The target is a predicted lactoylglutathione lyase from Pseudomonadota.

Target sequence: MFSHITVGTNNLSRSAAFYDALLLPLGMRRRHEKPDGGPDAACYGLPGQMLPIFYVHETFNRLPATAGNGSMVAFLASSAALVDVAYTAGLNAGGTDEGAPGERPHYGKGYYGAYLRDPDGNKVHIVFRGDFCWSARRSDACLKITMRRTGAAARHFGLHV

Starting minibinder: SRPFNFKREDVEALFDLAIDLAQSEGGLSDSEEKEMLNLFRSNASKENTQQARDYFKEEKAKQ

The two are predicted to dock like this:
């Protein structure tokens, strides 16, 4: 569907610190970018996939970046627990609270999400779609492997709560 | 230091994430390892953070 999504920043190092922390728990990894005389950017994607890409960079026209009232990027989490983890990471890395993790049953049964603003005021949503029956053909094996790994850490590390 | 228990599900999800990333092709970069340990410090006990640190060291030695 999307090739890429871009958000603007007035301080790339500060914004990259936020998205590095927010997106790693969501399985998005930062990709290397080498400047060729163009503006620096932070670039994030999923392992083994060329697209979609999430970009953060300073504006090309040298005017200040703005958040855009009513705009929001929503990132998928693979579990409600990872919504909690990503939210805390974002707060600790310079984000601002816009709605603590919790169920949002108005949007559907099993909808679990949190809201933040990044350091430039861009609104960000982290969501687990428990209301979504996932059987996508192209990612079916990947989703089954992820779902089958539930509890693997408890066996490996002997976790007792 | 916080005097409250961490959610079991959050701690388990952190370790599942750590395993997935450390065993991925190329393993964890140094910056990603630092970020993973920050996640453990924010969402798990000092003991769990040390377990993760030891695990990353062991996995790096296999590569």

Every structure and binding effect described here is computed, and none has been measured.

The first mutant carries L17M and S42M, and its predicted affinity is far higher than that of the starting design. In binder helix 1, Leu17 touches only target Pro25, while the longer methionine also reaches Leu26 and Gly27. In helix 2, Met42 trades the serine's hydrogen bond to target Asn92 for packing against Ala89 and Asn92. Added nonpolar contact plausibly explains the gain, though either change could be responsible. Both are kept, and this mutant becomes the reference, the design on which new changes are made and judged.

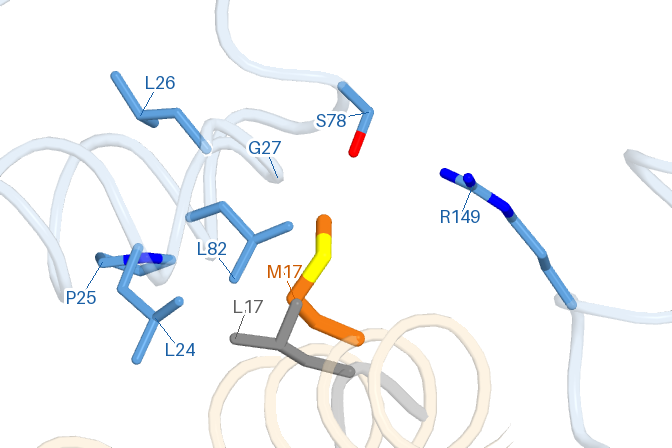
L17M near target Pro25, Leu26 and Gly27, with the old side chain gray, the new one orange and target residues blue. Each close-up shows one of several predicted models, with close polar atoms joined by dashes; the description keeps to bonds found in a majority of the models.

With D10I and M17L, predicted affinity stays about level. Ile10 in helix 1 still rests on target Ala81 and removes a negative charge beside target Asp84, but binder Lys7 loses its salt bridge to that aspartate. Leu17 retreats to target Pro25 alone, while binder Leu14 and Leu39 pick up target Val85. Gains and losses may cancel, and the reference stands.

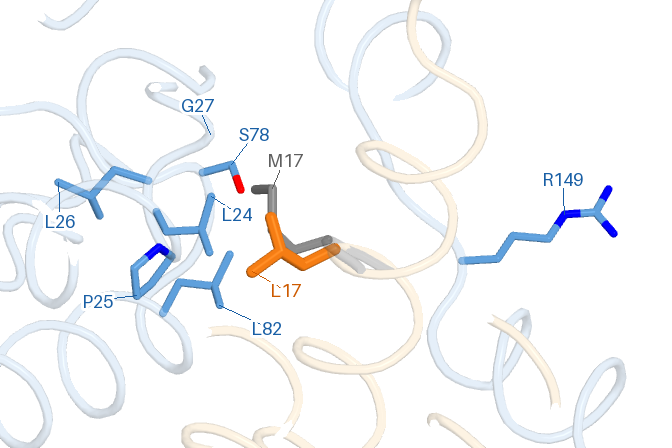
M17L beside target Pro25, Leu26 and Gly27.

The mutant with R8G and Y55F is inferior by the score. Glycine in helix 1 gives up the arginine's contact with target Val161, and it generally favors helices less. In helix 3, Phe55 keeps target Phe157 and adds His156, although binder Gln51 loses its hydrogen bond to the Phe157 backbone. The binder's Lys7 salt bridge also goes. Since the ring packing survives, the glycine seems the likelier cause.

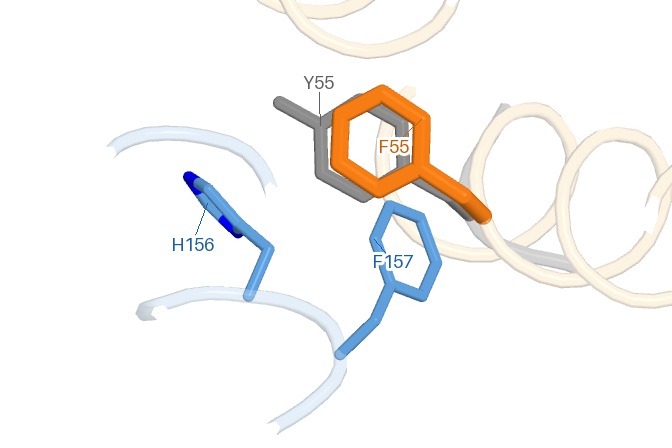
Y55F with target His156 and Phe157.

Pairing D10I with D16E makes little difference to predicted affinity. Asp16 in helix 1 hydrogen-bonds to the backbone of target Ala153; the longer glutamate bonds to the backbone of Gly151 and Ala152 and leans against Ala153. Ile10 again keeps target Ala81, and the bridge from binder Lys7 to target Asp84 again disappears. The polar contacts seem rearranged for no net benefit, and neither change is kept.

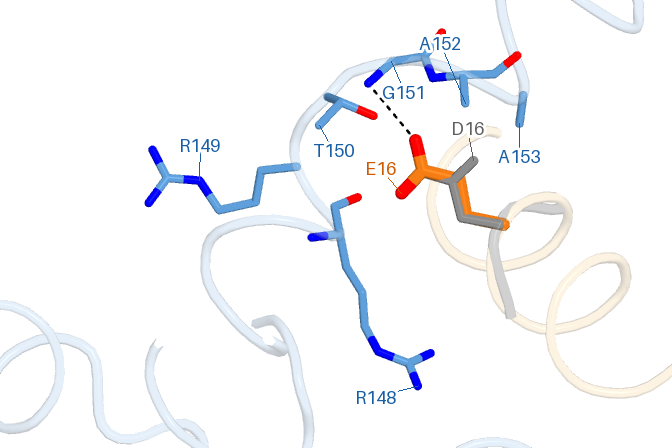
D16E alongside target Gly151, Ala152 and Ala153.

Predicted affinity falls when D16E comes with M42T. Glu16 still finds the target backbone, now at Ala152 and Ala153, and also lies against Arg149. Thr42, however, only grazes target Thr88, where methionine covers Ala89 and Asn92. That lost packing is a reasonable explanation, although the glutamate may share the cost.

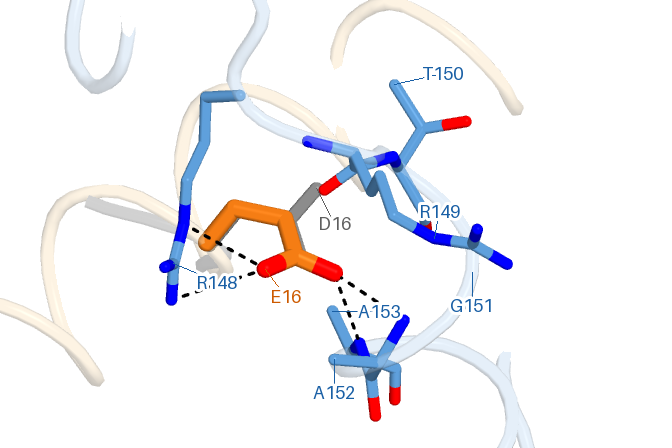
D16E with the target stretch from Arg148 to Ala153.

F6W and L21W together make the binder far less likely to bind, by the model. In the reference, these helix 1 positions differ sharply: Phe6 just brushes target Val161, whereas Leu21 fits against target Leu24, Gly27 and Arg29. The mutant cannot be placed reliably, so its contacts are unknown. A bulky indole may simply not fit the space that Leu21 fills.

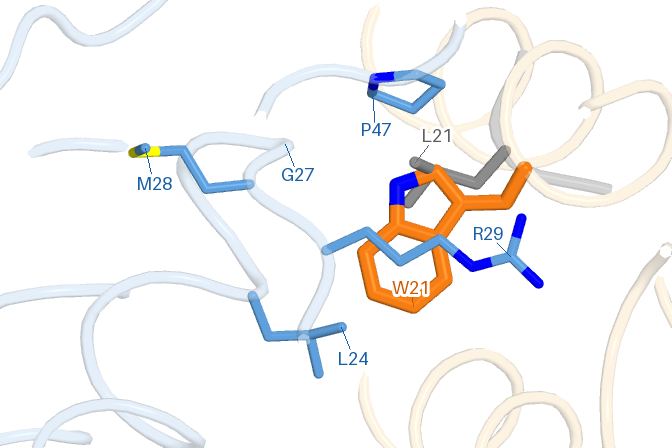
L21W among target Leu24, Gly27 and Arg29.

A mutant combining M17L, E35L and N48Q scores about the same as the reference. In helix 2, Glu35 contacts only target Ala21, while leucine spreads across Asp20, Ala21 and Leu24. Leu17 lets go of target Leu26 and Gly27, and Gln48 in helix 3 loses the asparagine's faint touch on target Leu159. Broader packing at position 35 may offset small losses, or all three changes may be nearly neutral. None is carried forward.

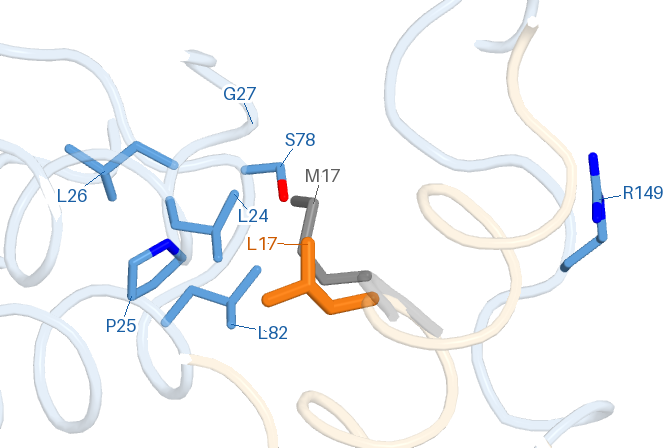
M17L facing the target segment from Leu24 to Gly27.

Predicted affinity is lower with D16E and S24A. Ser24, in the loop after binder helix 1, hydrogen-bonds to target Arg29; alanine lacks the hydroxyl and touches target Pro47 instead. Glu16 lies against target Arg149 and this time makes no backbone hydrogen bond. Losing polar anchors at both positions could account for the drop, despite a new hydrogen bond from binder Arg8 to the backbone of target His160.

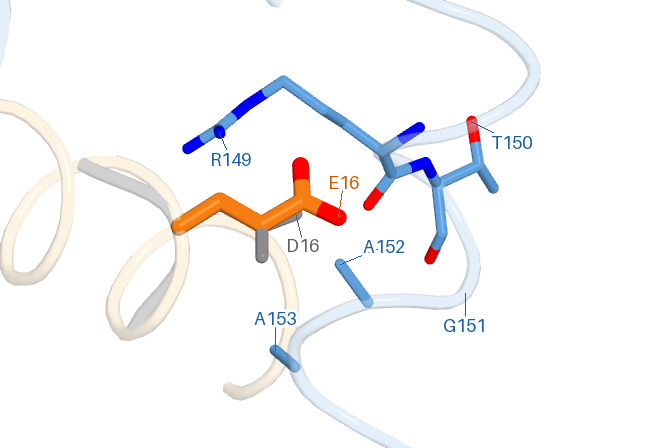
D16E near target Arg149 and Ala153.

With M42S and Y55K, predicted affinity falls steeply. Ser42 recovers its hydrogen bond to target Asn92 at the cost of the methionine's packing, and Lys55 finds no lasting partner where tyrosine rests on target Phe157. The binder shifts position, losing its Lys7 salt bridge, its Arg8 contact with target Val161 and its Gln51 hydrogen bond. Removing nonpolar support at two separate sites probably loosens the whole arrangement.

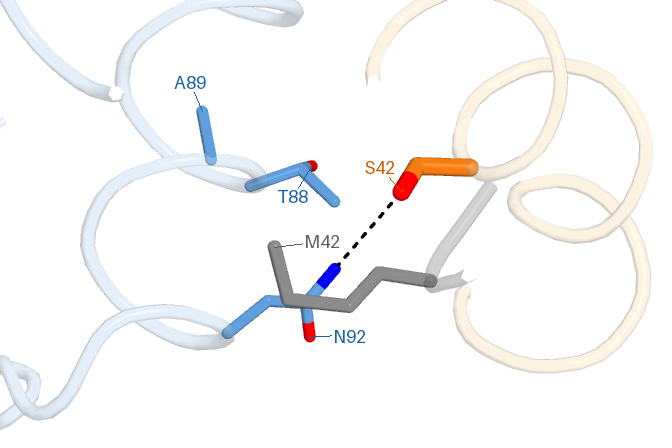
M42S opposite target Thr88, Ala89 and Asn92.

The combination of K7I, D20K and E35Y is far inferior by the score, and no dependable complex emerges. In the reference, binder Lys7 pairs with target Asp84, and binder Asp20 with target Arg148 and Arg149. Isoleucine cannot form a salt bridge, and Lys20 would bring a positive charge toward the arginines. Tyr35 would also add bulk by target Ala21. The charge reversal is a natural suspect, but it is not tested alone.

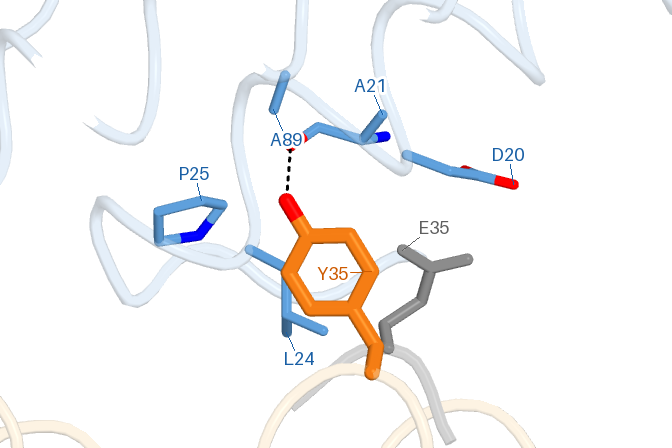
E35Y by target Asp20, Ala21 and Leu24.

E12P, M17D and E25D give a much lower predicted affinity, with the binder's placement left uncertain. Glu12 has little contact with the target, but proline there would likely disrupt helix 1. Asp17 would put a charge where methionine meets target Pro25, Leu26 and Gly27, a largely nonpolar patch. Binder Glu25, in the loop, bonds to target Arg29 through its backbone, so shortening its side chain looks the mildest change.

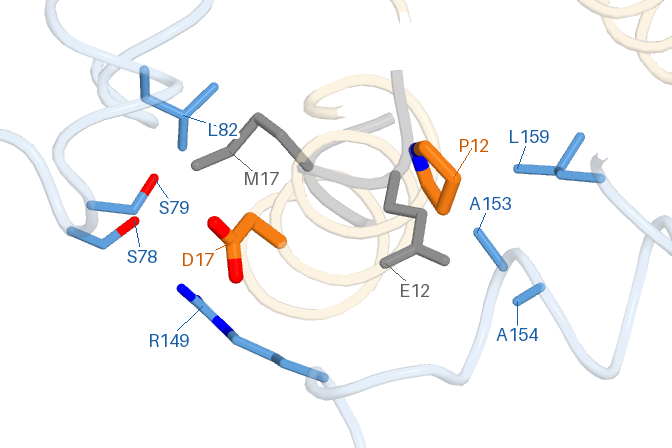
M17D and E12P, overlaid on the reference pose, with target Leu82, Arg149, Ala153 and Leu159.

By the model, a mutant with R8E and E32D is much less likely to bind. Glu32 in helix 2 normally lies against target Leu24 and forms a salt bridge with Arg29, and aspartate has less reach for that double role. R8E reverses the charge beside target Val161, at the end of the chain. Either could matter, but no trustworthy pose is available to show what gives way.

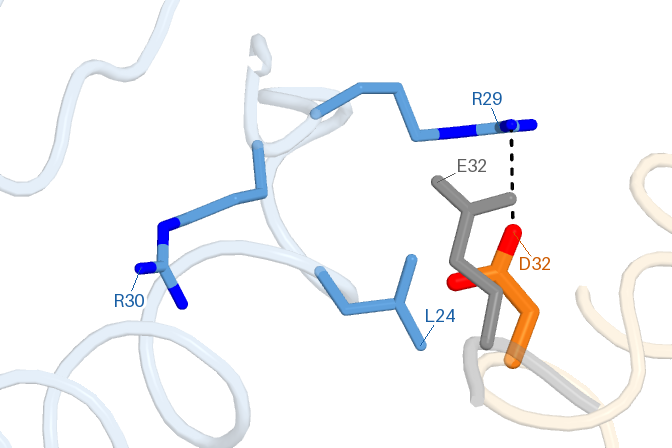
E32D with target Leu24, Arg29 and Arg30.

Predicted affinity falls with D10I, E32D and M42L. Asp32 holds the salt bridge to target Arg29 but leaves Leu24, and Leu42 holds target Asn92 but leaves Ala89. Ile10 extends to target Val85, and binder Phe6 settles against target Ala80, Ala81 and Asp84 as the binder's Lys7 bridge is lost. The thinner packing along helix 2 appears to outweigh what helix 1 gains.

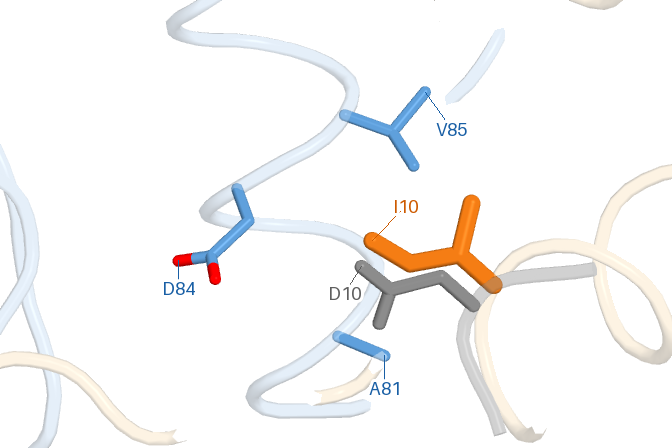
D10I next to target Ala81, Asp84 and Val85.

The mutant carrying L21Y, S29D and Q51R has a far lower predicted affinity, and its position on the target is unresolved. Tyr21 again puts a large ring where leucine fits target Leu24, Gly27 and Arg29. Arg51 replaces a helix 3 glutamine that both touches target Phe157 and bonds to its backbone, while binder Ser29, in the loop, has only marginal contact to lose. The parallel with L21W suggests limited room at position 21, though neither mutant isolates it.

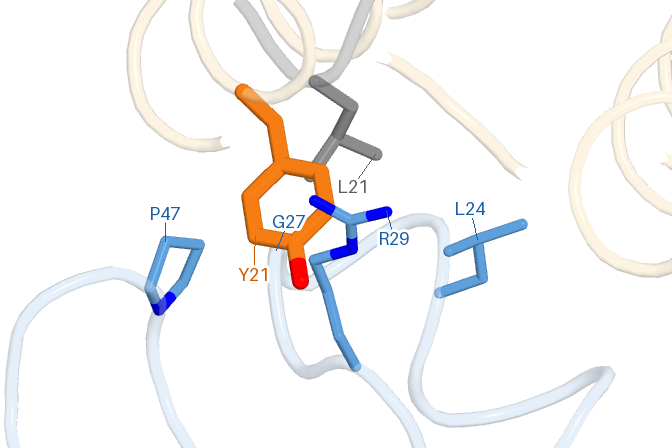
L21Y, superposed on the reference pose, with target Leu24, Gly27, Arg29 and Pro47.

R8E with M17L is inferior to the reference by the score. Glu8 only skims target His160 and Val161, where arginine packs against Val161, and Leu17 keeps just target Pro25. Because M17L has already appeared in mutants that hold level, the glutamate is the more probable cost, through either lost packing or its negative charge.

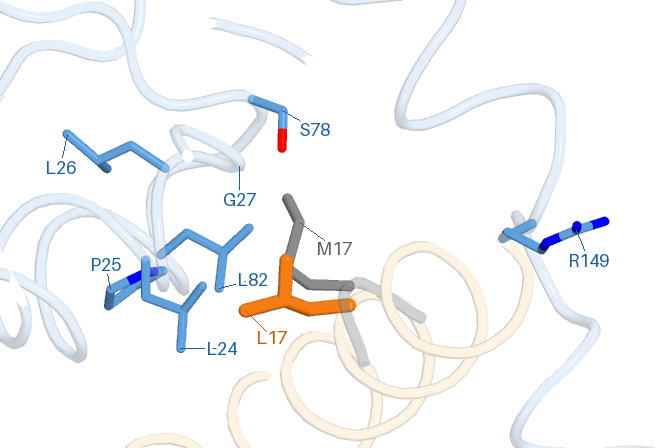
M17L with target Pro25, Leu26, Gly27 and Leu82.

Predicted affinity falls sharply for V11L, L28E and Y55T, and the model finds no convincing pose. Threonine cannot supply the ring that Tyr55 lays on target Phe157. Leu11 enlarges a helix 1 side chain already touching target Val161, and Glu28 charges a loop position that hardly reaches target Arg29. Together with Y55K, this suggests that position 55 needs an aromatic residue, although the other changes may contribute.

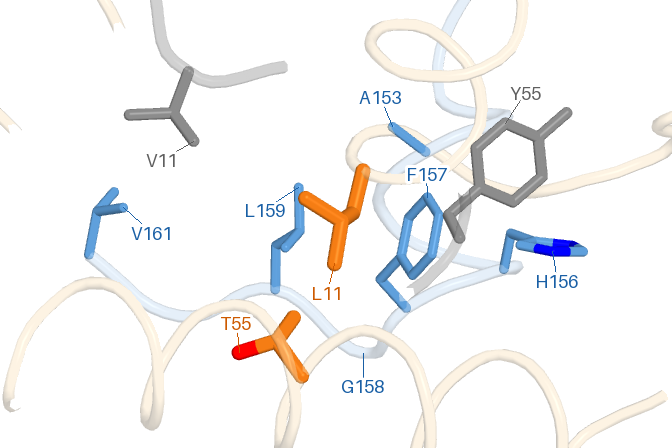
Y55T and V11L, placed on the reference pose, with target His156, Phe157, Leu159 and Val161.

With F6R, D10I and E35L, predicted affinity rises. Ile10 covers target Ala81 and Val85, and Leu35 covers target Asp20, Ala21 and Leu24. Each replaces a carboxylate near a target aspartate with a nonpolar group, which may ease repulsion as well as improve packing. Arg6 makes no stable contact here, and binder Lys7 loses its bridge. D10I and E35L have each appeared without a net gain, so the benefit may need both, or the arginine's charge. This mutant becomes the reference, with all three changes kept.

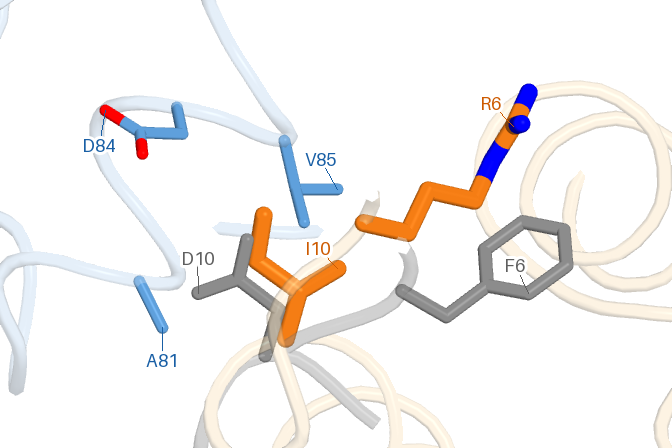
D10I and F6R near target Ala81, Asp84 and Val85.

Against the new reference, R8Y, S24A and M42I leave predicted affinity essentially unchanged. Tyr8 gives up target Val161 for a light touch on His160, Ala24 exchanges the bond to target Arg29 for contact with Pro47, and Ile42 scarcely reaches target Thr88 and Asn92. Binder Met17 regains target Gly27, but the contacts do not explain why these losses cost so little. The changes are not retained.

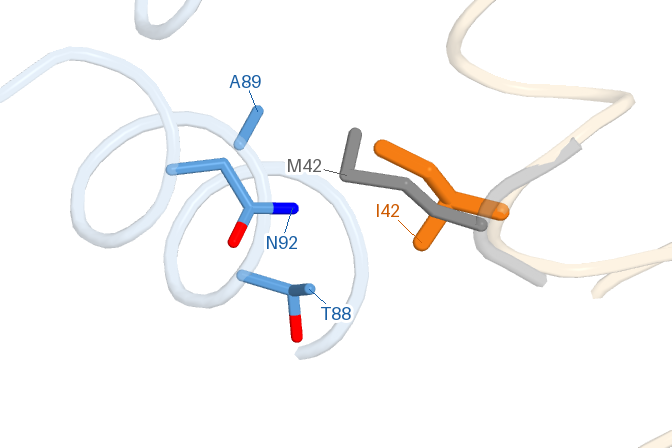
M42I beside target Thr88, Ala89 and Asn92.

The mutant with F4M and M17L is superior by the score. Position 4, early in helix 1, has no persistent target contact as either phenylalanine or methionine. Met17 in this reference touches only target Pro25, and leucine does the same. The contacts therefore offer no explanation, but the result suggests that the first mutant's large gain owes more to Met42 than to Met17. Both changes are kept.

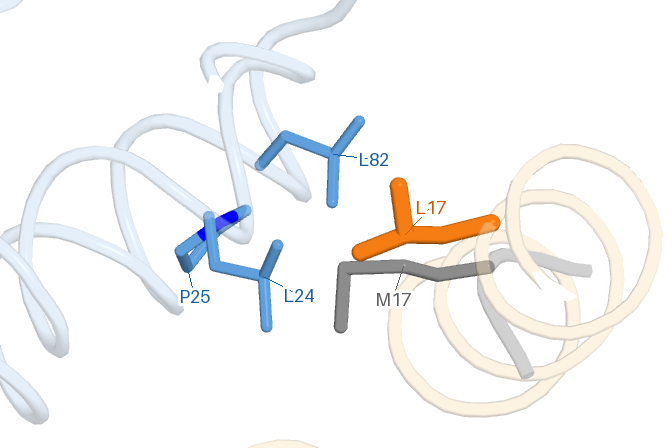
M17L with target Leu24, Pro25 and Leu82.

This mutant is the best design overall, with a predicted affinity far higher than at the start and a confidently modelled interface. It differs from the starting design by F4M, F6R, D10I, E35L and S42M. In its complex, binder Arg6 forms a salt bridge with target Asp84 and a hydrogen bond with target Tyr112.

Final sequence: SRPMNRKREIVEALFDLAIDLAQSEGGLSDSEEKLMLNLFRMNASKENTQQARDYFKEEKAKQ

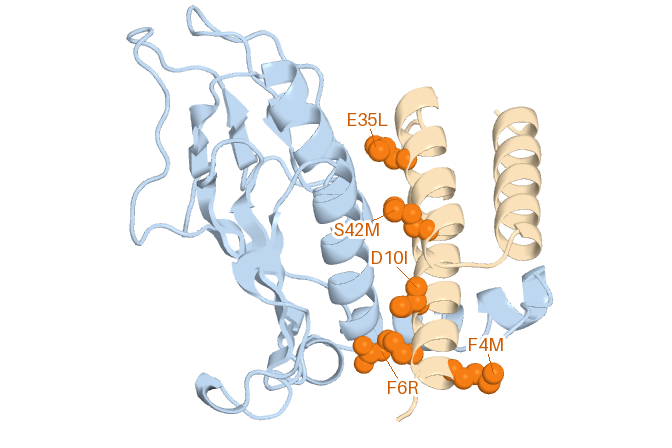
The whole final complex, with the target pale blue, the binder pale orange and side chains that differ from the start as orange spheres.

The predictions favor a binder that covers this target's helical surface with aliphatic side chains. Helix 1 supplies Ile10, Ala13 and Leu14 for target Ala81, Leu82 and Val85, then Leu17 for target Pro25 and Leu21 for target Leu24 and Arg29. Helix 2 adds Leu35, Met36 and Leu39 over target Ala21, Leu24, Pro25 and Val85. At binder position 42, only methionine among the residues tried spans target Ala89 and Asn92, although isoleucine is tolerated in one combination. Target Phe157 anchors another patch, met by binder Phe15, Ile19 and an aromatic residue at position 55.

Around this core, the predictions favor matched polar groups: binder Glu32 and the Ser24 loop at target Arg29, a positive residue near target Asp84, and binder Gln51 at the backbone of target Phe157. The features to avoid are inferred from mutants with several changes, so each is tentative. They are large rings at binder position 21, loss of the ring at 55, serine or threonine at 42, a shortened acid at 32, glycine or glutamate at 8, a charge at 17, a positive residue at 20 and proline within helix 1.